Client: My target is the ribosome hibernation promoting factor from Xanthomonadales, possibly just one domain of it.

Target sequence: MQIQISGQHIQVTPALRERVEQQIGRFERLFDNITGLDVVLSVDKAEHKAGGTLHCSGTRLHAEGHARLQDGTISDRMYAAIDEMVTKLADQLKKHKEKLKDHHNAEGREARAAVE

Starting binder: MKKKKAKKIIKKLAKELKKIGGKLTGEPKFYEDSVEVRDKNGDLWLFYIEDLEKYEENPEELKKLFEEEYKKNQ

Where is the site?

Consultant: It takes in the target's loop from His9 to Thr13, the helix from Pro14 to Glu18, the stretch from Ser75 to Tyr79, and strand residues Val43 and His48. All structures and binding effects here are computed, not measured, and may be mistaken. Each variant is compared with the incumbent, the best design so far.

Client: Binder Leu46, on the second strand, only grazes target Ile10, Thr13, His48 and Met78. Does mutating Leu46 to Ala lose affinity?

Consultant: Yes, predicted affinity falls sharply, and no reliable pose emerges. Such light contacts hardly explain that; perhaps the leucine supports the strand or fills space that alanine leaves empty.

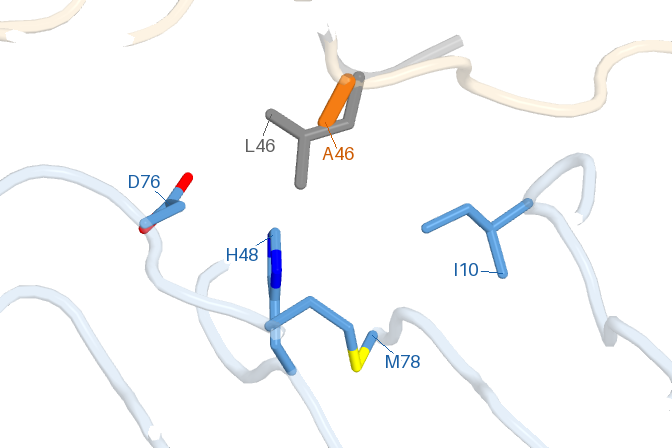
Leu46 to Ala overlaid on the incumbent's pose near target Ile10, His48 and Met78, with old side chains gray, new ones orange and target residues blue. Only one of the repeated predictions is pictured each time, with dashes for its possible hydrogen bonds; a bond that most other predictions lack is treated as absent in the text.

Client: What about Tyr31 to Asn, Leu65 to Phe, Glu69 to Arg and Gln74 to His? Up or down?

Consultant: Tyr31 touches target Ser75, Leu65 meets Pro14, and Gln74 brushes Gln11. Glu69 lies along Val12 to Pro14 and forms a salt bridge with Arg17. The prediction is far down, without a dependable pose. Putting arginine opposite Arg17 is a plausible cause, though it is not isolated.

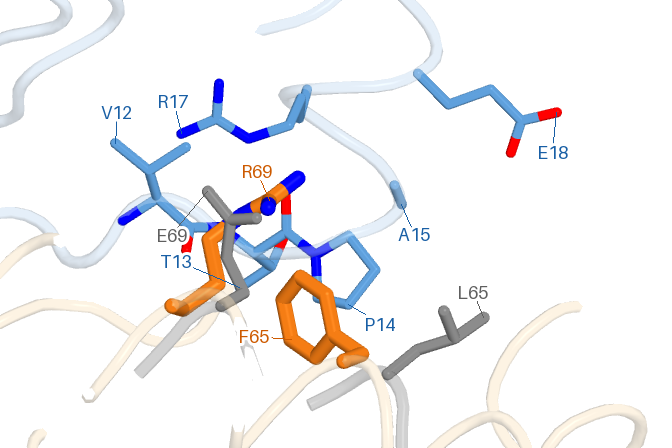
Glu69 to Arg and Leu65 to Phe, overlaid on the incumbent's pose near target Pro14 and Arg17.

Client: I can only fund improvements. Does Glu32 to Arg, Asp43 to Ile, Asp51 to Met and Asn73 to Ser qualify?

Consultant: Glu32 scarcely reaches the target. Asp43 touches its His9 and hydrogen-bonds to Gln11, Asp51 meets Ala15, and Asn73 bonds to Val12's backbone. The variant qualifies: predicted binding rises, and all four mutations carry forward. Ile43 now lies across His9, Ile10 and Gln11, Met51 covers Pro14 and Ala15, Arg32 reaches Ile74, and Ser73 bonds to Gln11. Nonpolar side chains may suit these surfaces better than aspartates, which are costly to bury, but the credit is shared.

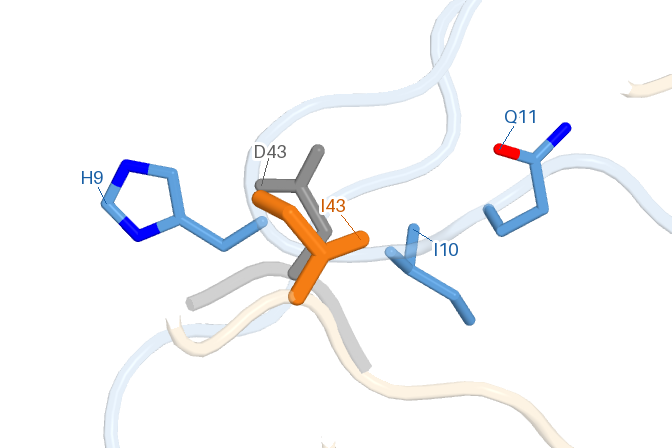
Asp43 to Ile beside target His9, Ile10 and Gln11.

Client: Is affinity lost with Lys3 to Arg, Asp33 to Gln and Leu62 to Ile?

Consultant: Lys3 and Leu62 make no lasting target contact, while Asp33 now sits near the target's negative Asp76. No, predicted affinity improves, making this the incumbent. Gln33 rests on Ser75, binder Ser34 bonds to Asp76, and Leu46 gains His48 and Met78. Relief of charge repulsion is a reasonable guess, although the other two mutations may contribute.

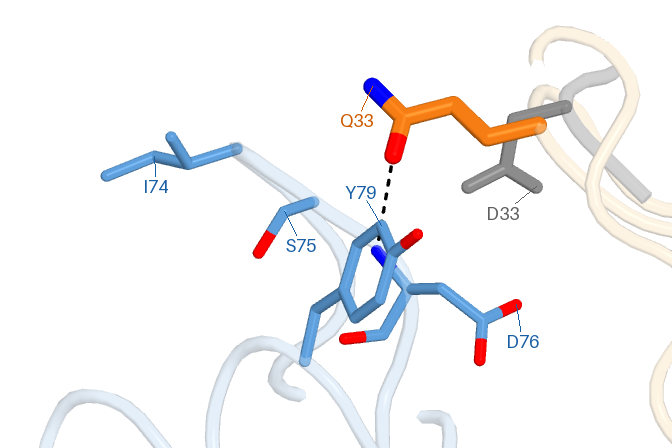
Asp33 to Gln near target Ser75 and Asp76.

Client: Tyr31, in a binder loop, now leans on target Leu69. Which way does Tyr31 to Lys push affinity?

Consultant: Up, in the prediction, so Lys31 stays. The contacts don't explain it: the lysine sits near positive Arg77, and both the Ser34 bond and Leu46's contact with His48 disappear.

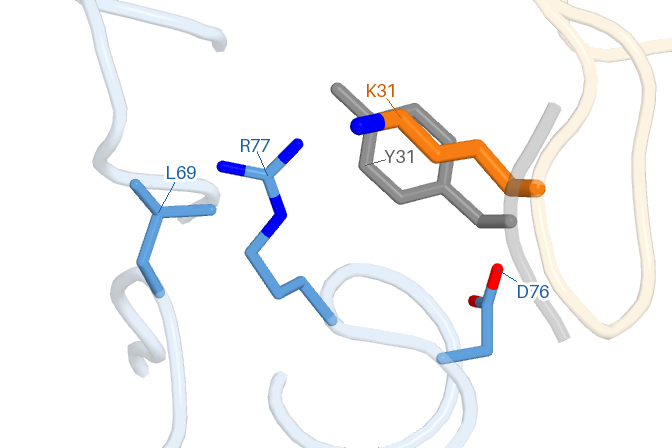
Tyr31 to Lys near target Leu69, Asp76 and Arg77.

Client: Would Arg32 to Gln, Gln33 to Phe, Leu65 to Ala and Glu69 to Leu earn its funding?

Consultant: Arg32 has no steady partner at this point, Gln33 touches target Ser75, and Leu65 touches Pro14. Glu69 pairs with Arg17 and makes a backbone hydrogen bond to Gln11. It wouldn't; predicted binding drops steeply. Phe33 spreads over Ile74 to Asp76, and Ala65 still meets Pro14. Leu69 keeps the packing from Val12 to Pro14 but loses both polar links, suggesting that packing alone is insufficient there.

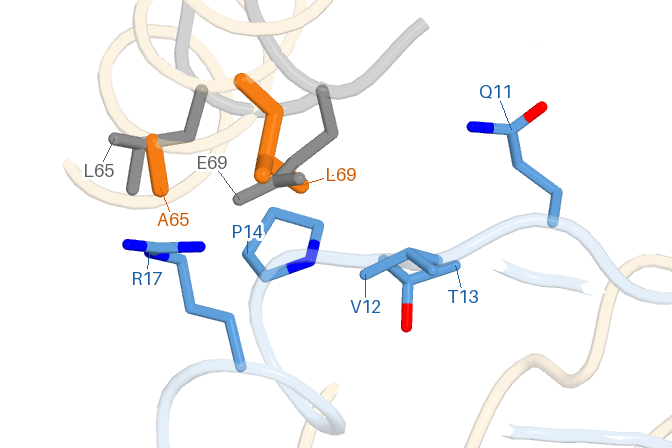
Glu69 to Leu and Leu65 to Ala near target Gln11, Pro14 and Arg17.

Client: Does Tyr48 to Val, Met51 to Trp and Lys72 to Gln cost affinity?

Consultant: Tyr48 contacts target Ala15, Leu16 and Tyr79 and hydrogen-bonds to Asp76. Met51 covers Pro14 and Ala15, and Lys72 is near the like-charged Arg17. Yes, the predicted loss is large. Trp51 gains a bond to Glu18 and Gln72 one to Arg17, but Val48 reaches only Ala15 and Tyr79. Losing the tyrosine's reach and hydroxyl may outweigh the new bonds.

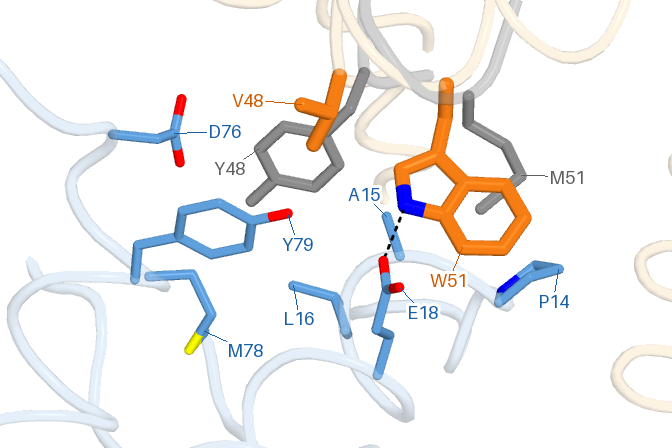
Tyr48 to Val and Met51 to Trp near target Ala15, Glu18, Asp76 and Tyr79.

Client: What's your view of Gly42 to Arg, Leu44 to Ala, Phe66 to Val and Glu69 to Phe?

Consultant: Gly42 skims target His9. Leu44 pairs backbone to backbone with His9 and Gln11 and touches Val43. Phe66 covers Thr13 and Pro14, and Glu69 holds Arg17. Predicted affinity goes far down, with no trustworthy pose. Two hydrophobic side chains shrink and a salt bridge becomes impossible, so blame can't be apportioned.

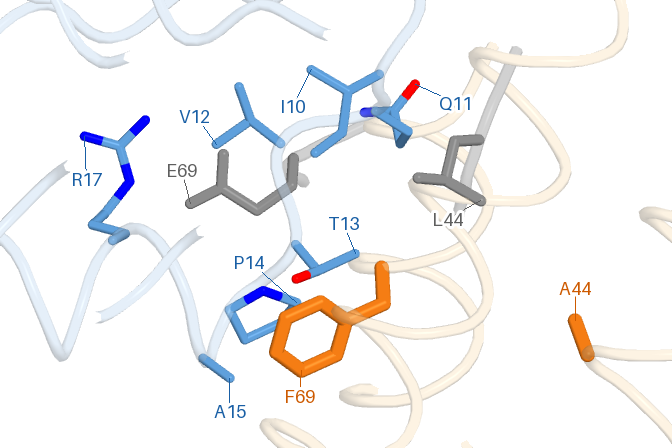
Glu69 to Phe and Leu44 to Ala, overlaid on the incumbent's pose near target Ile10, Gln11 and Arg17.

Client: Does Gln33 to Tyr, Lys54 to Tyr and Phe66 to Ser make my budget?

Consultant: Gln33 meets target Ser75, Lys54 forms a salt bridge with Glu18, and Phe66 sits on Thr13 and Pro14. It doesn't; modelled binding is much weaker and the pose uncertain. Removing a charge pair and putting a small polar residue opposite proline could both hurt.

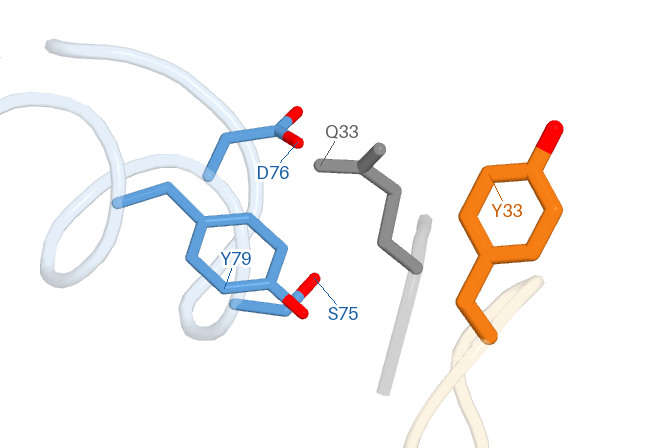
Gln33 to Tyr near target Ser75, Asp76 and Tyr79.

Client: Is affinity sacrificed with Arg32 to Tyr, Leu44 to Ile and Phe66 to Met?

Consultant: Arg32 is unengaged, Leu44 pairs with the target's backbone, and Phe66 spans its Thr13 and Pro14. Yes, predicted affinity is far lower. Ile44 preserves the pairing and Tyr32 reaches Ile74, but Met66 loses Thr13, and binder Glu36 loses its salt bridge with Arg77. Either loss could matter.

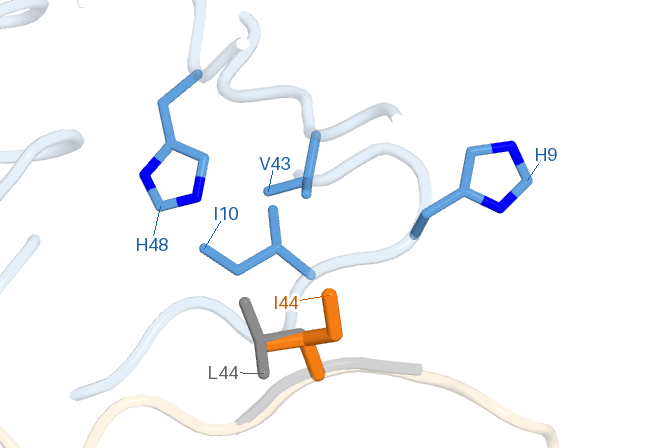
Leu44 to Ile near target His9, Ile10 and Val43.

Client: Up or down for Ile43 to Phe, Leu46 to Phe and Glu69 to Ala?

Consultant: Ile43 lies along target His9 to Gln11, Leu46 touches Ile10, and Glu69 links to Gln11 and Arg17. Far down, by prediction, and no convincing pose remains. Two rings may crowd the strand, while alanine cannot pair with Arg17.

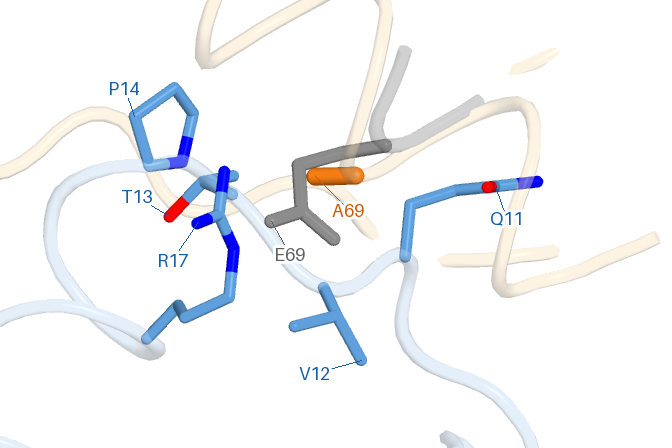
Glu69 to Ala near target Gln11, Pro14 and Arg17.

Client: Should I fund Leu46 to Trp, Lys54 to Asn, Leu65 to Ile and Ser73 to Thr?

Consultant: Their current target partners are Ile10, Glu18, Pro14 and Gln11, respectively. No, expected binding falls a long way, and the pose is unresolved. Smaller and larger residues at 46 have both fared poorly, hinting at a leucine-sized space, though only alanine is tested alone.

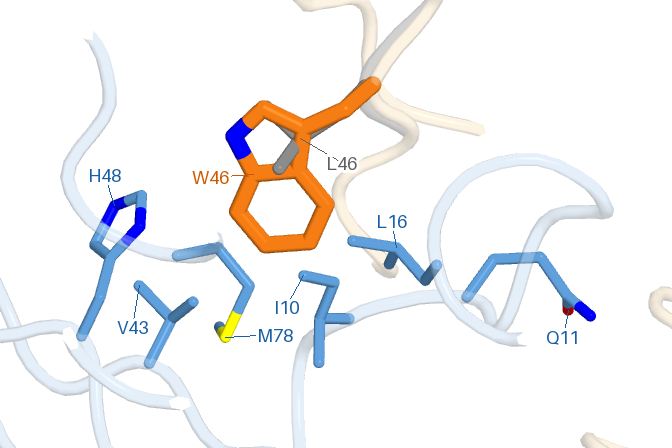
Leu46 to Trp, overlaid on the incumbent's pose near target Ile10, His48 and Met78.

Client: Does affinity suffer with Glu36 to Asp, Phe66 to Met, Glu69 to Ala and Lys72 to Pro?

Consultant: The glutamates pair with target Arg77 and Arg17, Phe66 covers Thr13 and Pro14, and Lys72 neighbors Arg17. Yes, severely in the prediction, with no credible pose. Both salt bridges are at risk, and proline may disrupt the binder's third helix.

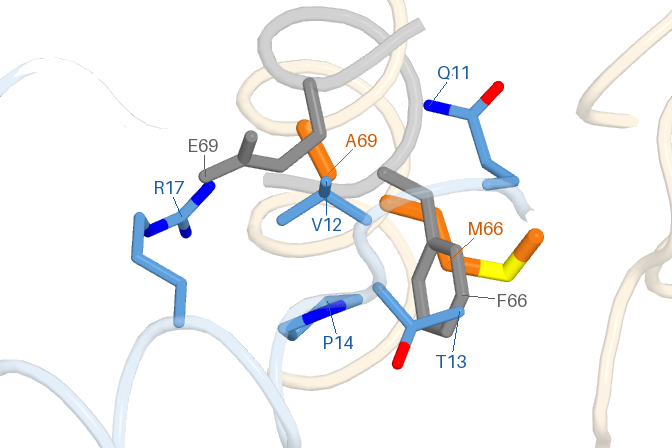
Glu69 to Ala and Phe66 to Met near target Thr13, Pro14 and Arg17.

Client: Where does Phe66 to Leu alone move affinity, given that ring's contact with target Thr13 and Pro14?

Consultant: Down, as predicted. Leucine touches both residues too, so the partners don't explain it. A broad aromatic face may simply fit against proline better.

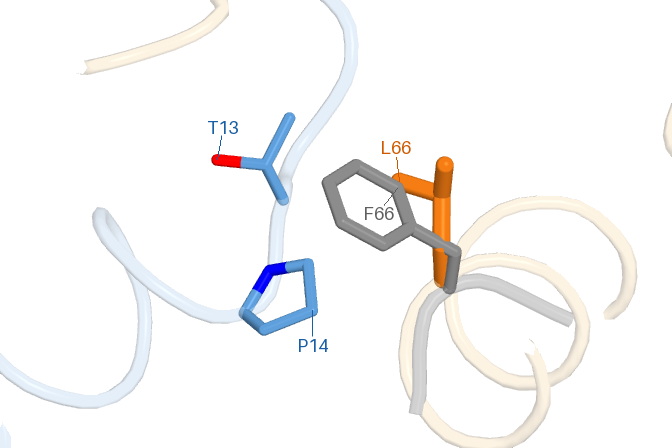
Phe66 to Leu beside target Thr13 and Pro14.

Client: Glu36, on the binder's first strand, pairs with target Arg77. Does Glu36 to Asp alone qualify?

Consultant: It doesn't; predicted binding declines. Asp36 keeps the charge but makes no lasting target contact, probably because it is one carbon too short.

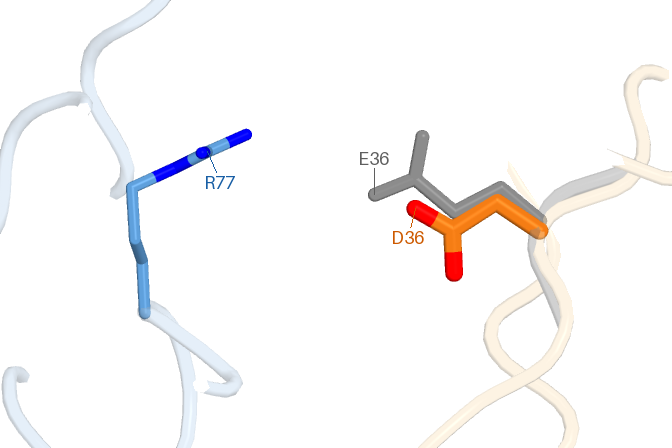
Glu36 to Asp near target Arg77.

Client: Does Arg32 to Asn, Leu65 to Phe and Phe66 to Ile lose affinity?

Consultant: Arg32 has no steady contact, while Leu65 and Phe66 share target Pro14, with Phe66 also on Thr13. Yes, predicted affinity drops greatly. Phe65 reaches Thr13, Pro14 and Arg17, but Ile66 only grazes Pro14, and binder Met51 loses Ala15. A ring at 65 apparently cannot replace the one at 66.

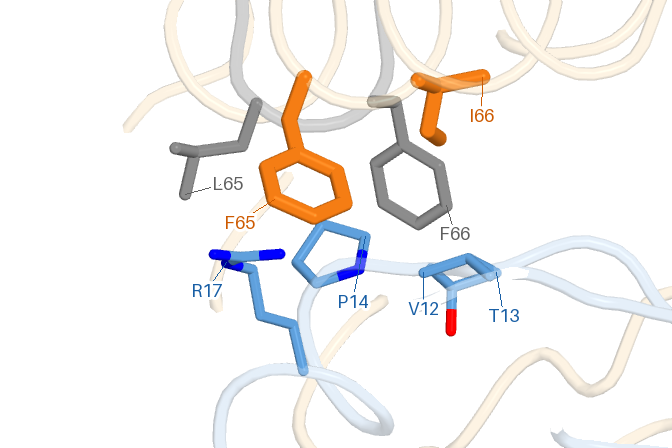
Leu65 to Phe and Phe66 to Ile near target Thr13, Pro14 and Arg17.

Client: Which design is best overall?

Consultant: The incumbent established by Tyr31 to Lys, which also carries Arg3, Arg32, Gln33, Ile43, Met51, Ile62 and Ser73. It is predicted to bind far better than the start, with a confidently modelled interface.

Final binder: MKRKKAKKIIKKLAKELKKIGGKLTGEPKFKRQSVEVRDKNGILWLFYIEMLEKYEENPEEIKKLFEEEYKKSQ

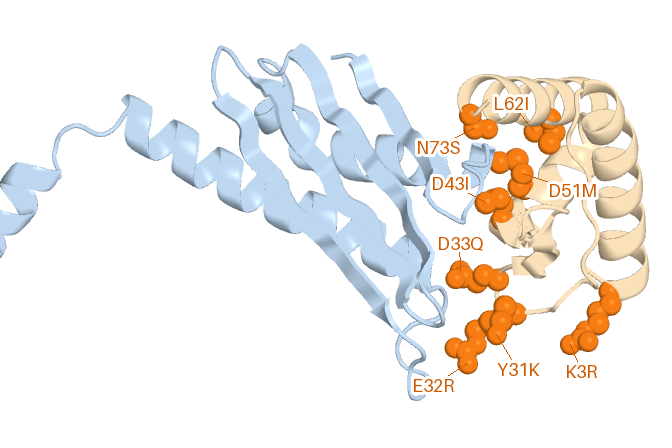
The final complex, target pale blue and binder pale orange, with side chains that differ from the start as orange spheres.

Client: What does this target want from a binder?

Consultant: The predictions favor a strand paired through Leu44 with target His9 and Gln11, with nonpolar Ile43 and Leu46 against Ile10. They favor an aromatic Phe66 on Thr13 and Pro14, Met51 over Pro14 and Ala15, and Tyr48 reaching Leu16, Asp76 and Tyr79. Around these, they favor opposite charges with enough reach: Glu36 for Arg77, Glu69 for Arg17 and Lys54 for Glu18. Position 31 prefers lysine to tyrosine, for unclear reasons.

Single mutations argue against shrinking Leu46, shortening Glu36 or swapping Phe66 for leucine. Combined mutations suggest, less firmly, avoiding an acid near target Asp76, bulky rings at binder position 46, and the loss of Tyr48 or Glu69.